User: The target is the EthD domain-containing protein from Mycosphaerellales, and the binder is a nanobody. Both chains are numbered sequentially as shown.
Target sequence: MVYQFMVFAPRKAGITHEYFKQRYERHMQMIEGLCKGAEPLSHTRFYPIHDSNTDKPVLLAGEPGENDYSTIVLMEFQDEAAFQRFYQSLLTEEANDKILADEAGFWERKGMKAFAVESCKTWGS
Starting nanobody, the first baseline: DVQLQESGGGLVQAGGSLRLSCAASGSLSKIVFTGWWRQAPGKEREFVARITQEGRIKLADSVKGRFTISIDSAENTLALQMNRLKPEDTAVYYCFARDLFTYWGQGTQVTVSS

Co-folded model of the target and the binder:
Amino acid sequence: MVYQFMVFAPRKAGITHEYFKQRYERHMQMIEGLCKGAEPLSHTRFYPIHDSNTDKPVLLAGEPGENDYSTIVLMEFQDEAAFQRFYQSLLTEEANDKILADEAGFWERKGMKAFAVESCKTWGS
Amino acid sequence: DVQLQESGGGLVQAGGSLRLSCAASGSLSKIVFTGWWRQAPGKEREFVARITQEGRIKLADSVKGRFTISIDSAENTLALQMNRLKPEDTAVYYCFARDLFTYWGQGTQVTVSS
């Protein structure tokens, strides 16, 4: 079975959801170059739809939270060893310096959550 | 989870010195990079200094020759010695630690008066 990781990330205070999305997609281009040869099987960003007036996520159910998420990420790896190779590719001195410089403009670490997950399906292929 | 707490900030006259400390709670055994960034009012957060687990140091050009970064692994702390301070160094200074994820402290204010 694949090794799966989910990240729930709020945006940095003072920026819009659209700016966060643009920055994260650009960030992923940099990540792709840094992790060449150690890529995950997939890296999917889910951006909750936001209300254009309030810039808050449109909740279909539940209560608004203090740190609403601007993205939910699913990463998939062949196994844990593949995850470790990806992890190491982002911890070189060059990678660290580039990632930190870019993240500082859009990402909020406070309120972020990350989980290794198991997936089970009822419908779908 | 790693929690970071900065200390040592304050008000100092130009030309003076300050020593910032960053104490970590939780395990640092997996941490690969640690260091300092700063943010002045109305500006983006900018790099100051970092040190790798192997002891390799990088400093921003604007602070070379004035700032020194060090780590005390026995005390689980990071230090930033800031000498010959300038008004342009006025900012909130944030400690960070990084493995796969980046952990930030809450910041400590440094104010350099002319």
Structures and outcomes alike are computed, not measured: every gain, loss or tie below is a model's estimate. In round 1, what does the CDR3 mutation D99Y do?

Reply: D99Y is computed to be neutral, so the baseline stays. D99 lies against the target's Y87, and Y99 does the same. The binder's D1 loses its salt bridge with the target's R109, at no visible cost. Perhaps this spot tolerates either side chain because the contact with Y87 survives.

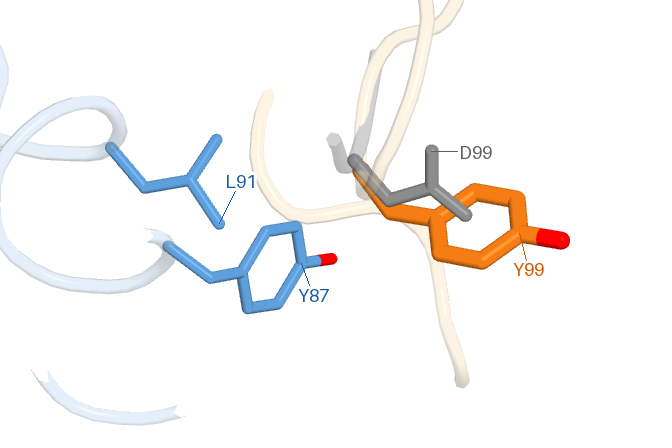
D99Y in close-up, with the target's Y87 and L91; the old side chain is gray, the new one orange and the target's residues blue. Only one of the repeated predictions is pictured each time, with dashes for its possible hydrogen bonds; a bond that most other predictions lack is treated as absent in the text.

User: Round 2 combines F33V in CDR1 with D99Y and T102I in CDR3. How does the trio fare?

Reply: It ranks far lower, and the baseline stays. F33 covers the target's L91, T92, E93 and N96. T102 touches the target's L100, hydrogen-bonds E103 and also bonds R109 through its own backbone. The model can't place the variant reliably, so its new contacts are unknown. V33 is smaller and has no ring, and I102 can't hydrogen-bond through its side chain; either could contribute. D99Y was neutral alone.

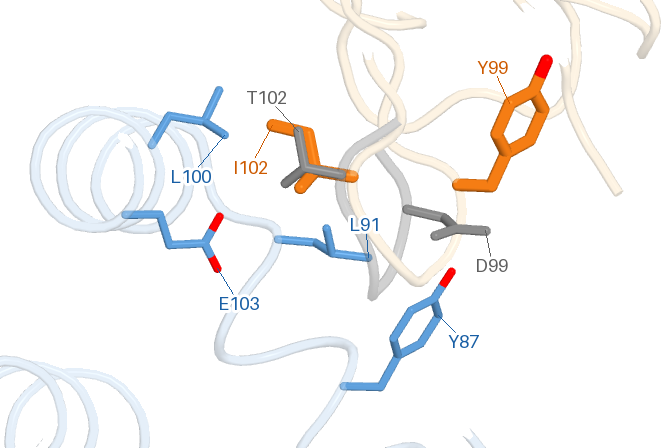
T102I and D99Y, laid onto the earlier design's pose, with the target's Y87, L91, L100 and E103.

User: Round 3 is a single CDR3 mutation, R98H. Is it an improvement?

Reply: No, predicted affinity falls sharply, and the baseline is kept. R98 hydrogen-bonds the backbone of the target's L90 and also N96, while lying against N96, I99 and L100. H98 has no dependable modelled placement. Histidine is shorter than arginine, so it may not maintain that whole set of contacts.

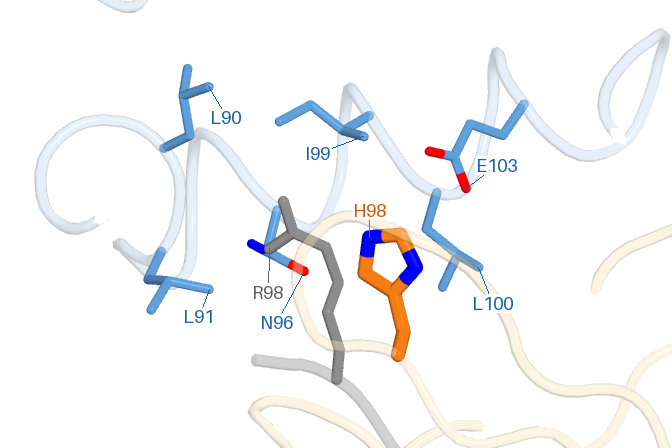
R98H in close-up, with the target's L90, L91, N96, I99, L100 and E103.

User: What about round 4, which pairs R50H in CDR2 with R98Y in CDR3?

Reply: The pair is expected to be a weaker binder, so the baseline doesn't move. R50 forms salt bridges with the target's E93 and D97, and R98 has the contacts just described. Neither replacement is placed with confidence. Histidine carries less positive charge than arginine, and tyrosine is a bulky ring, but the pair can't show which change matters more.

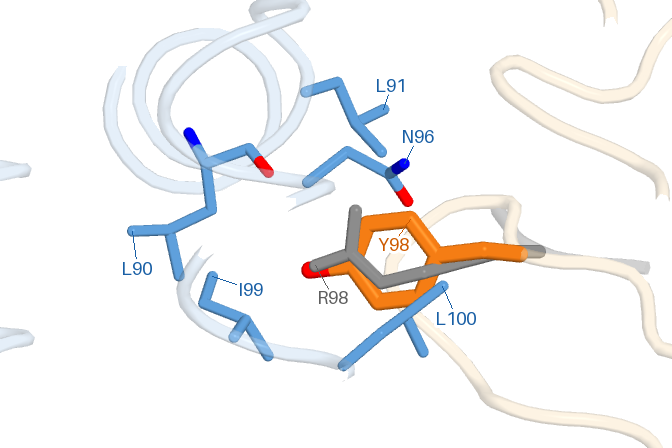
R98Y, laid onto the earlier design's pose, with the target's L90, L91, N96, I99 and L100.

User: Round 5 tests position 50 alone, with R50T. Does that change the ranking?

Reply: Hardly: R50T ranks level with the baseline, which stays. Both of R50's salt bridges disappear, and T50 only grazes the target's N96. The binder's R56 also loses some contact with E93, though not its salt bridge. The remaining positive charges near E93 and D97, on R56 and K58, may compensate.

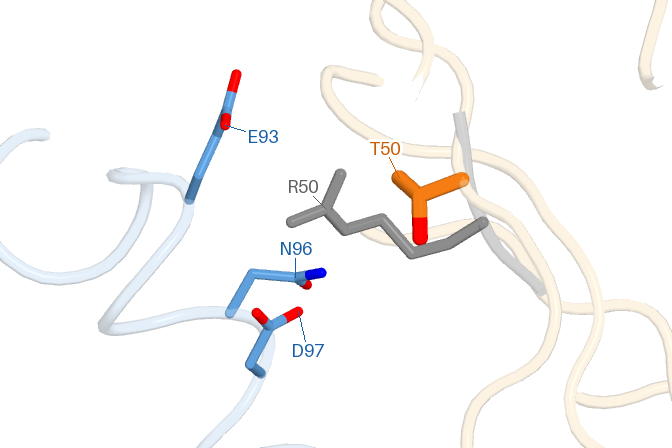
R50T in close-up, with the target's E93, N96 and D97.

User: And R56P, also in CDR2, in round 6?

Reply: Predicted affinity is essentially unchanged, and the baseline stands. R56 has a salt bridge with the target's E93; P56 still touches E93 but can't pair with its charge. Elsewhere, the binder's R45 gains contact with the target's A104, while T52 loses E93. R50 still pairs with E93, which may be why the loss is tolerated.

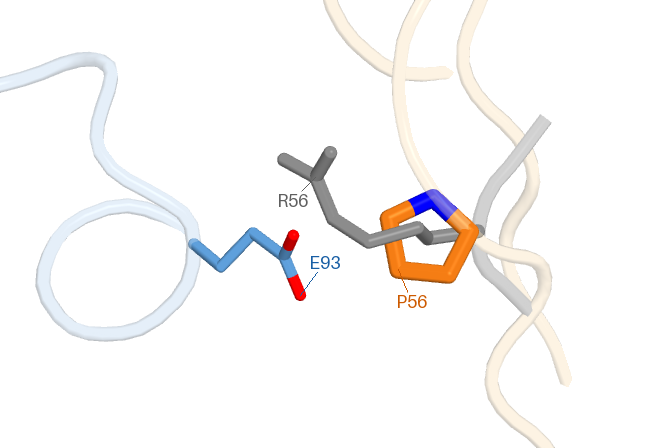
R56P in close-up, with the target's E93.

User: Round 7 joins F33H in CDR1 to L100K in CDR3. Where does that leave the design?

Reply: It ranks higher and becomes the new baseline. H33 stays against the target's L91, E93 and N96, gives up T92, and gains a hydrogen bond to the backbone of L91. K100 keeps F83 and Y87 but leaves F5, and the binder's W104 now reaches the target's L100. Histidine keeps a ring at 33 and adds polarity, which may help, but the two mutations can't be credited separately.

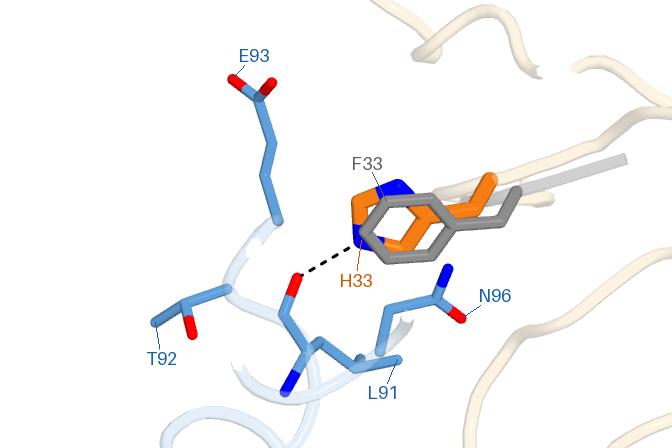
F33H in close-up, with the target's L91, T92, E93 and N96.

User: Round 8 makes H33Q in CDR1 and Y103E in CDR3. What happens?

Reply: The double mutant is expected to be a much weaker binder, so the baseline holds. H33 has the contacts gained in round 7, and Y103 rests on the target's R109. Neither new residue has a trustworthy position. Q33 is polar but has no ring, a possible reason for the drop, though Y103E may share the blame.

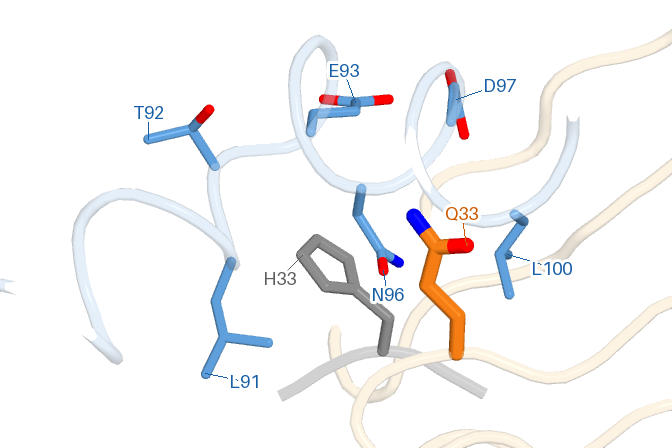
H33Q in close-up, with the target's L91, T92, E93, N96, D97 and L100.

User: In round 9, R50K in CDR2 comes with Y103P in CDR3. Does keeping a positive charge at 50 work?

Reply: Not in this combination: it is computed to be strongly unfavorable, and the baseline remains. R50 pairs with the target's E93 and D97, and Y103 touches R109. The model gives no reliable view of K50 or P103. Since lysine keeps the charge, the loss of Y103's ring is a plausible cause, but neither mutation is isolated.

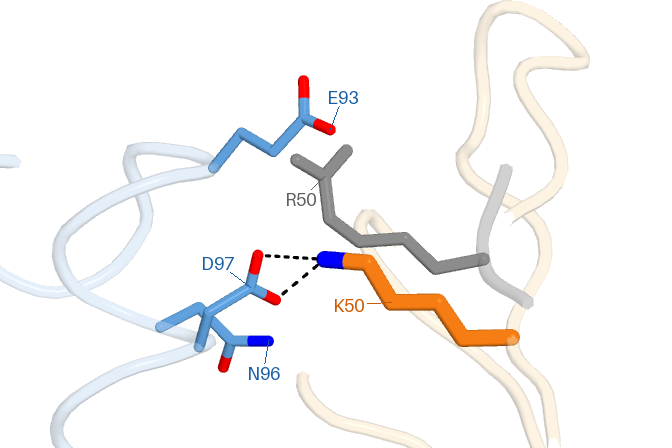
R50K in close-up, with the target's E93, N96 and D97.

User: Round 10 changes three CDR3 residues: F96E, T102D and Y103F. How do they rank?

Reply: Far lower, leaving the baseline in place. F96 and T102 both touch the target's L100, T102's backbone bonds R109, and Y103 lies on R109. None of the replacements is confidently placed. Putting charged E96 beside greasy L100 looks unfavorable, but the three effects can't be separated.

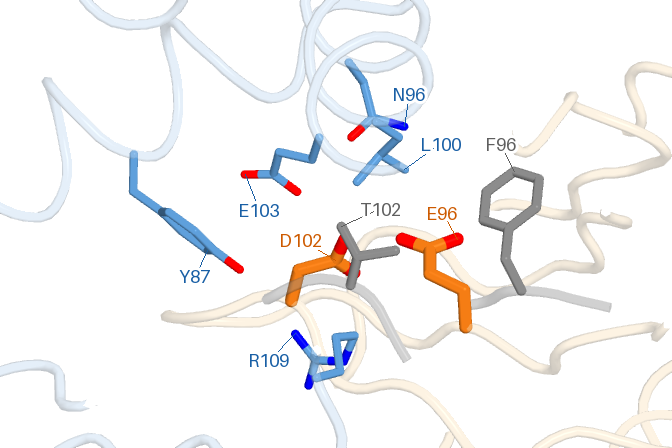
T102D and F96E in close-up, with the target's Y87, N96, L100, E103 and R109.

User: Round 11 returns to position 98 in CDR3, now with R98S. Better or worse?

Reply: Better: R98S ranks higher and is the new baseline. R98 bonds the target's L90 backbone and N96 and touches L91, N96, I99 and L100. S98 keeps only the hydrogen bond to N96. The binder's W104 gains R109, while F101 loses M112 and Y103 loses R109. A small polar residue may satisfy N96 without the bulk of histidine or tyrosine, although those were tried in an earlier background.

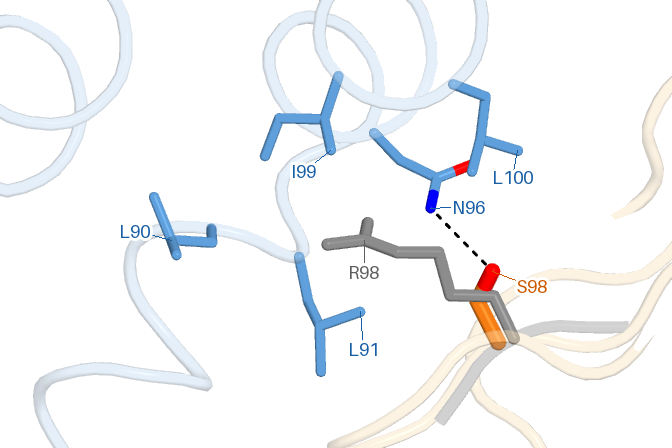
R98S in close-up, with the target's L90, L91, N96, I99 and L100.

User: Round 12 combines K58R in CDR2 with F96Y and F101V in CDR3. Does it hold up?

Reply: No, predicted affinity falls steeply, and the baseline stays. R58 keeps K58's salt bridge with the target's D97, and Y96 keeps F96's contact with L100. V101 swaps A114 for R109. The backbones of the binder's D99 and K100 gain hydrogen bonds to Y87, but K100 loses F83. These contacts don't account for so large a drop.

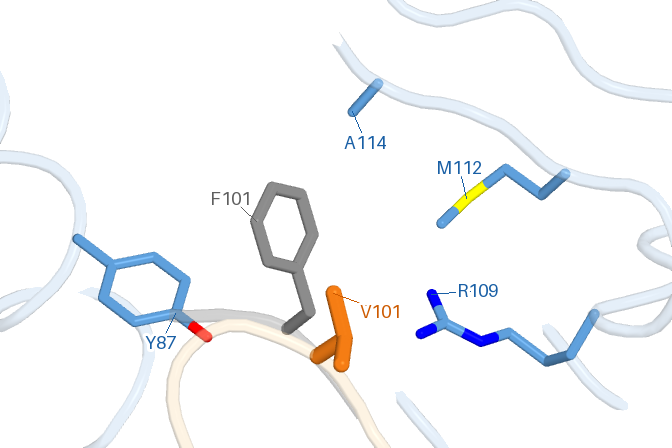
F101V in close-up, with the target's Y87, R109, M112 and A114.

User: Round 13 tries R50W in CDR2 with D99Y in CDR3. What is the verdict?

Reply: The pair ranks far lower, so the baseline is retained. R50 pairs with the target's E93 and D97, while D99 now makes only slight contact with L91. Neither new side chain is modelled dependably. W50 is large and uncharged beside two acidic residues, a likely problem. D99Y was neutral alone, but in the starting design.

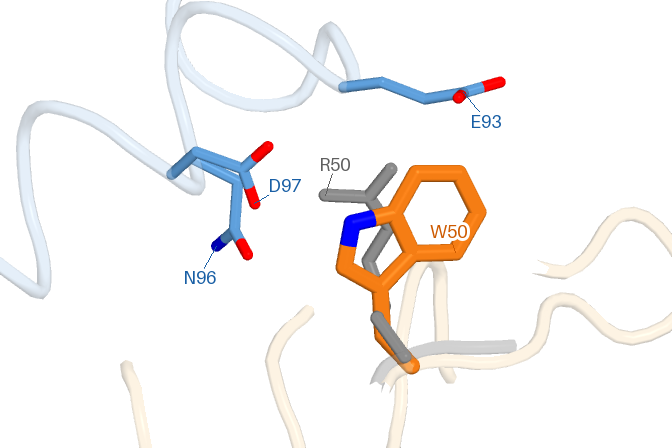
R50W, laid onto the earlier design's pose, with the target's E93, N96 and D97.

User: Round 14 is F96L alone, in CDR3. Is another greasy residue good enough?

Reply: It is computed to be strongly unfavorable, and the baseline is unchanged. F96 sits against the target's L100; L96 has no dependable placement. Leucine is greasy but lacks a ring, so the aromatic side chain itself seems to matter here.

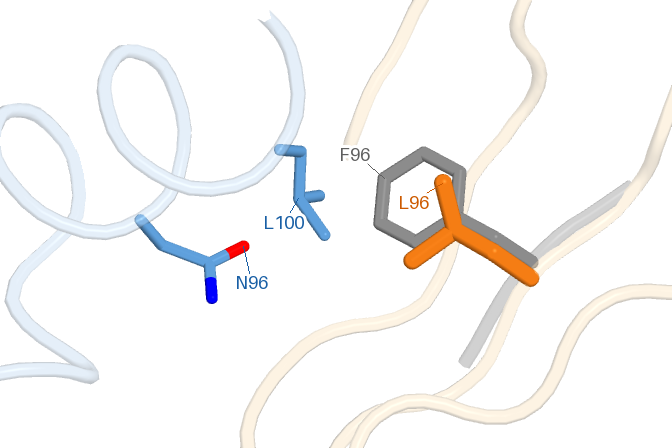
F96L in close-up, with the target's N96 and L100.

User: Round 15 brings H33F in CDR1 together with T52A and Q53K in CDR2. What does the trio do?

Reply: It is expected to be a stronger binder and becomes the new baseline. F33 loses the hydrogen bond to the target's L91 backbone but regains T92, alongside L91, E93 and N96. A52 gives up T52's contact with E93, and position 53 has no lasting target contact before or after. The broader greasy ring at 33 may help, but the gain belongs to the trio.

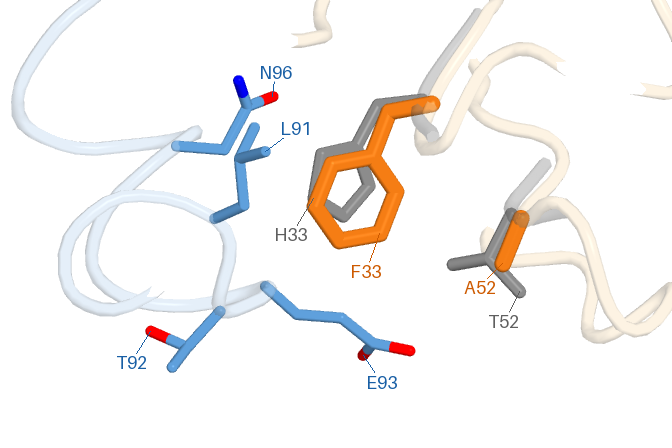
H33F and T52A in close-up, with the target's L91, T92, E93 and N96.

User: In round 16, K100L puts leucine back at that CDR3 position. Does it help?

Reply: No, it ranks lower, so K100 stays in the baseline. L100 keeps the target's F83 and Y87 and adds F5, while the binder's F101 gains V7 and M112. Only W104's contact with R109 is lost. More contacts with a worse ranking means the contact list doesn't explain this result.

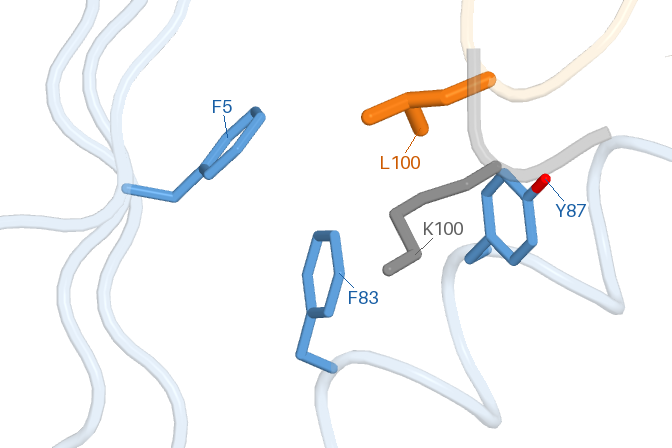
K100L in close-up, with the target's F5, F83 and Y87.

User: Round 17 pairs K58E in CDR2 with F96W in CDR3. How does it compare?

Reply: Predicted affinity drops a long way, and the baseline stays. K58 forms a salt bridge with the target's D97, and F96 touches L100. Neither replacement is placed reliably. E58 would set negative charge near negative D97, a probable cost, while W96 is larger than phenylalanine; their shares are unknown.

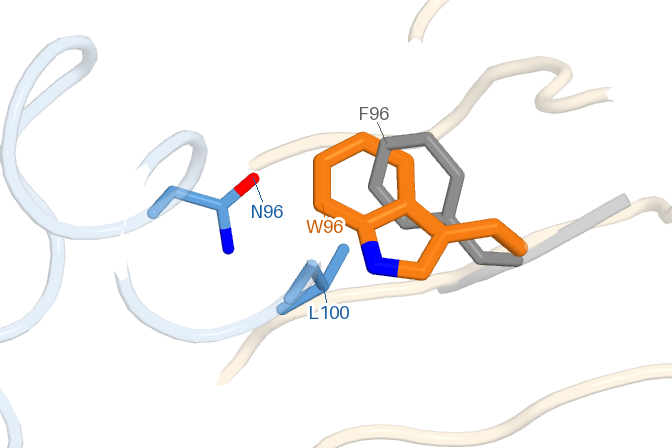
F96W, laid onto the earlier design's pose, with the target's N96 and L100.

User: Which design is best overall?

Reply: The round 15 design, which ranks far higher than the start. It differs by T52A, Q53K, R98S and L100K, with F33 restored. Its modelled interface is only moderately confident.
Best design: DVQLQESGGGLVQAGGSLRLSCAASGSLSKIVFTGWWRQAPGKEREFVARIAKEGRIKLADSVKGRFTISIDSAENTLALQMNRLKPEDTAVYYCFASDKFTYWGQGTQVTVSS

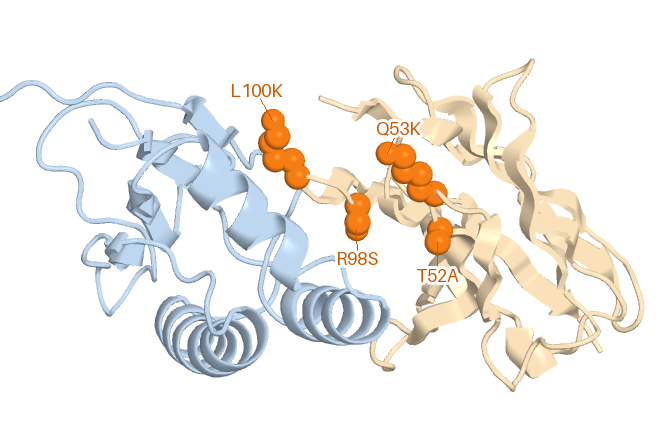
The whole complex, with the target pale blue, the binder pale orange and the side chains that differ from the start as orange spheres.

User: So what does this target want from a binder?

Reply: The predictions favor an aromatic residue at 33, against the target's L91, T92, E93 and N96. Phenylalanine and histidine both appear in improved designs; valine and glutamine appear only in poor ones, always with other mutations. At 96, keep phenylalanine against L100: leucine fails alone, and tyrosine, tryptophan and glutamate fail in combinations.

At 98, small, polar serine beside N96 is favored over arginine, while histidine and tyrosine do poorly. At 100, lysine near F83 and Y87 is favored over leucine, for reasons the contacts don't reveal.

Positive charge in CDR2 suits the acidic E93 and D97, but no single charge there is proven essential: R50T and R56P are each neutral alone. Keeping K58 and avoiding a negative charge there is sensible, though untested in isolation. T102 and Y103 are also best left alone, since every combination changing them ranks far lower, with the blame unresolved.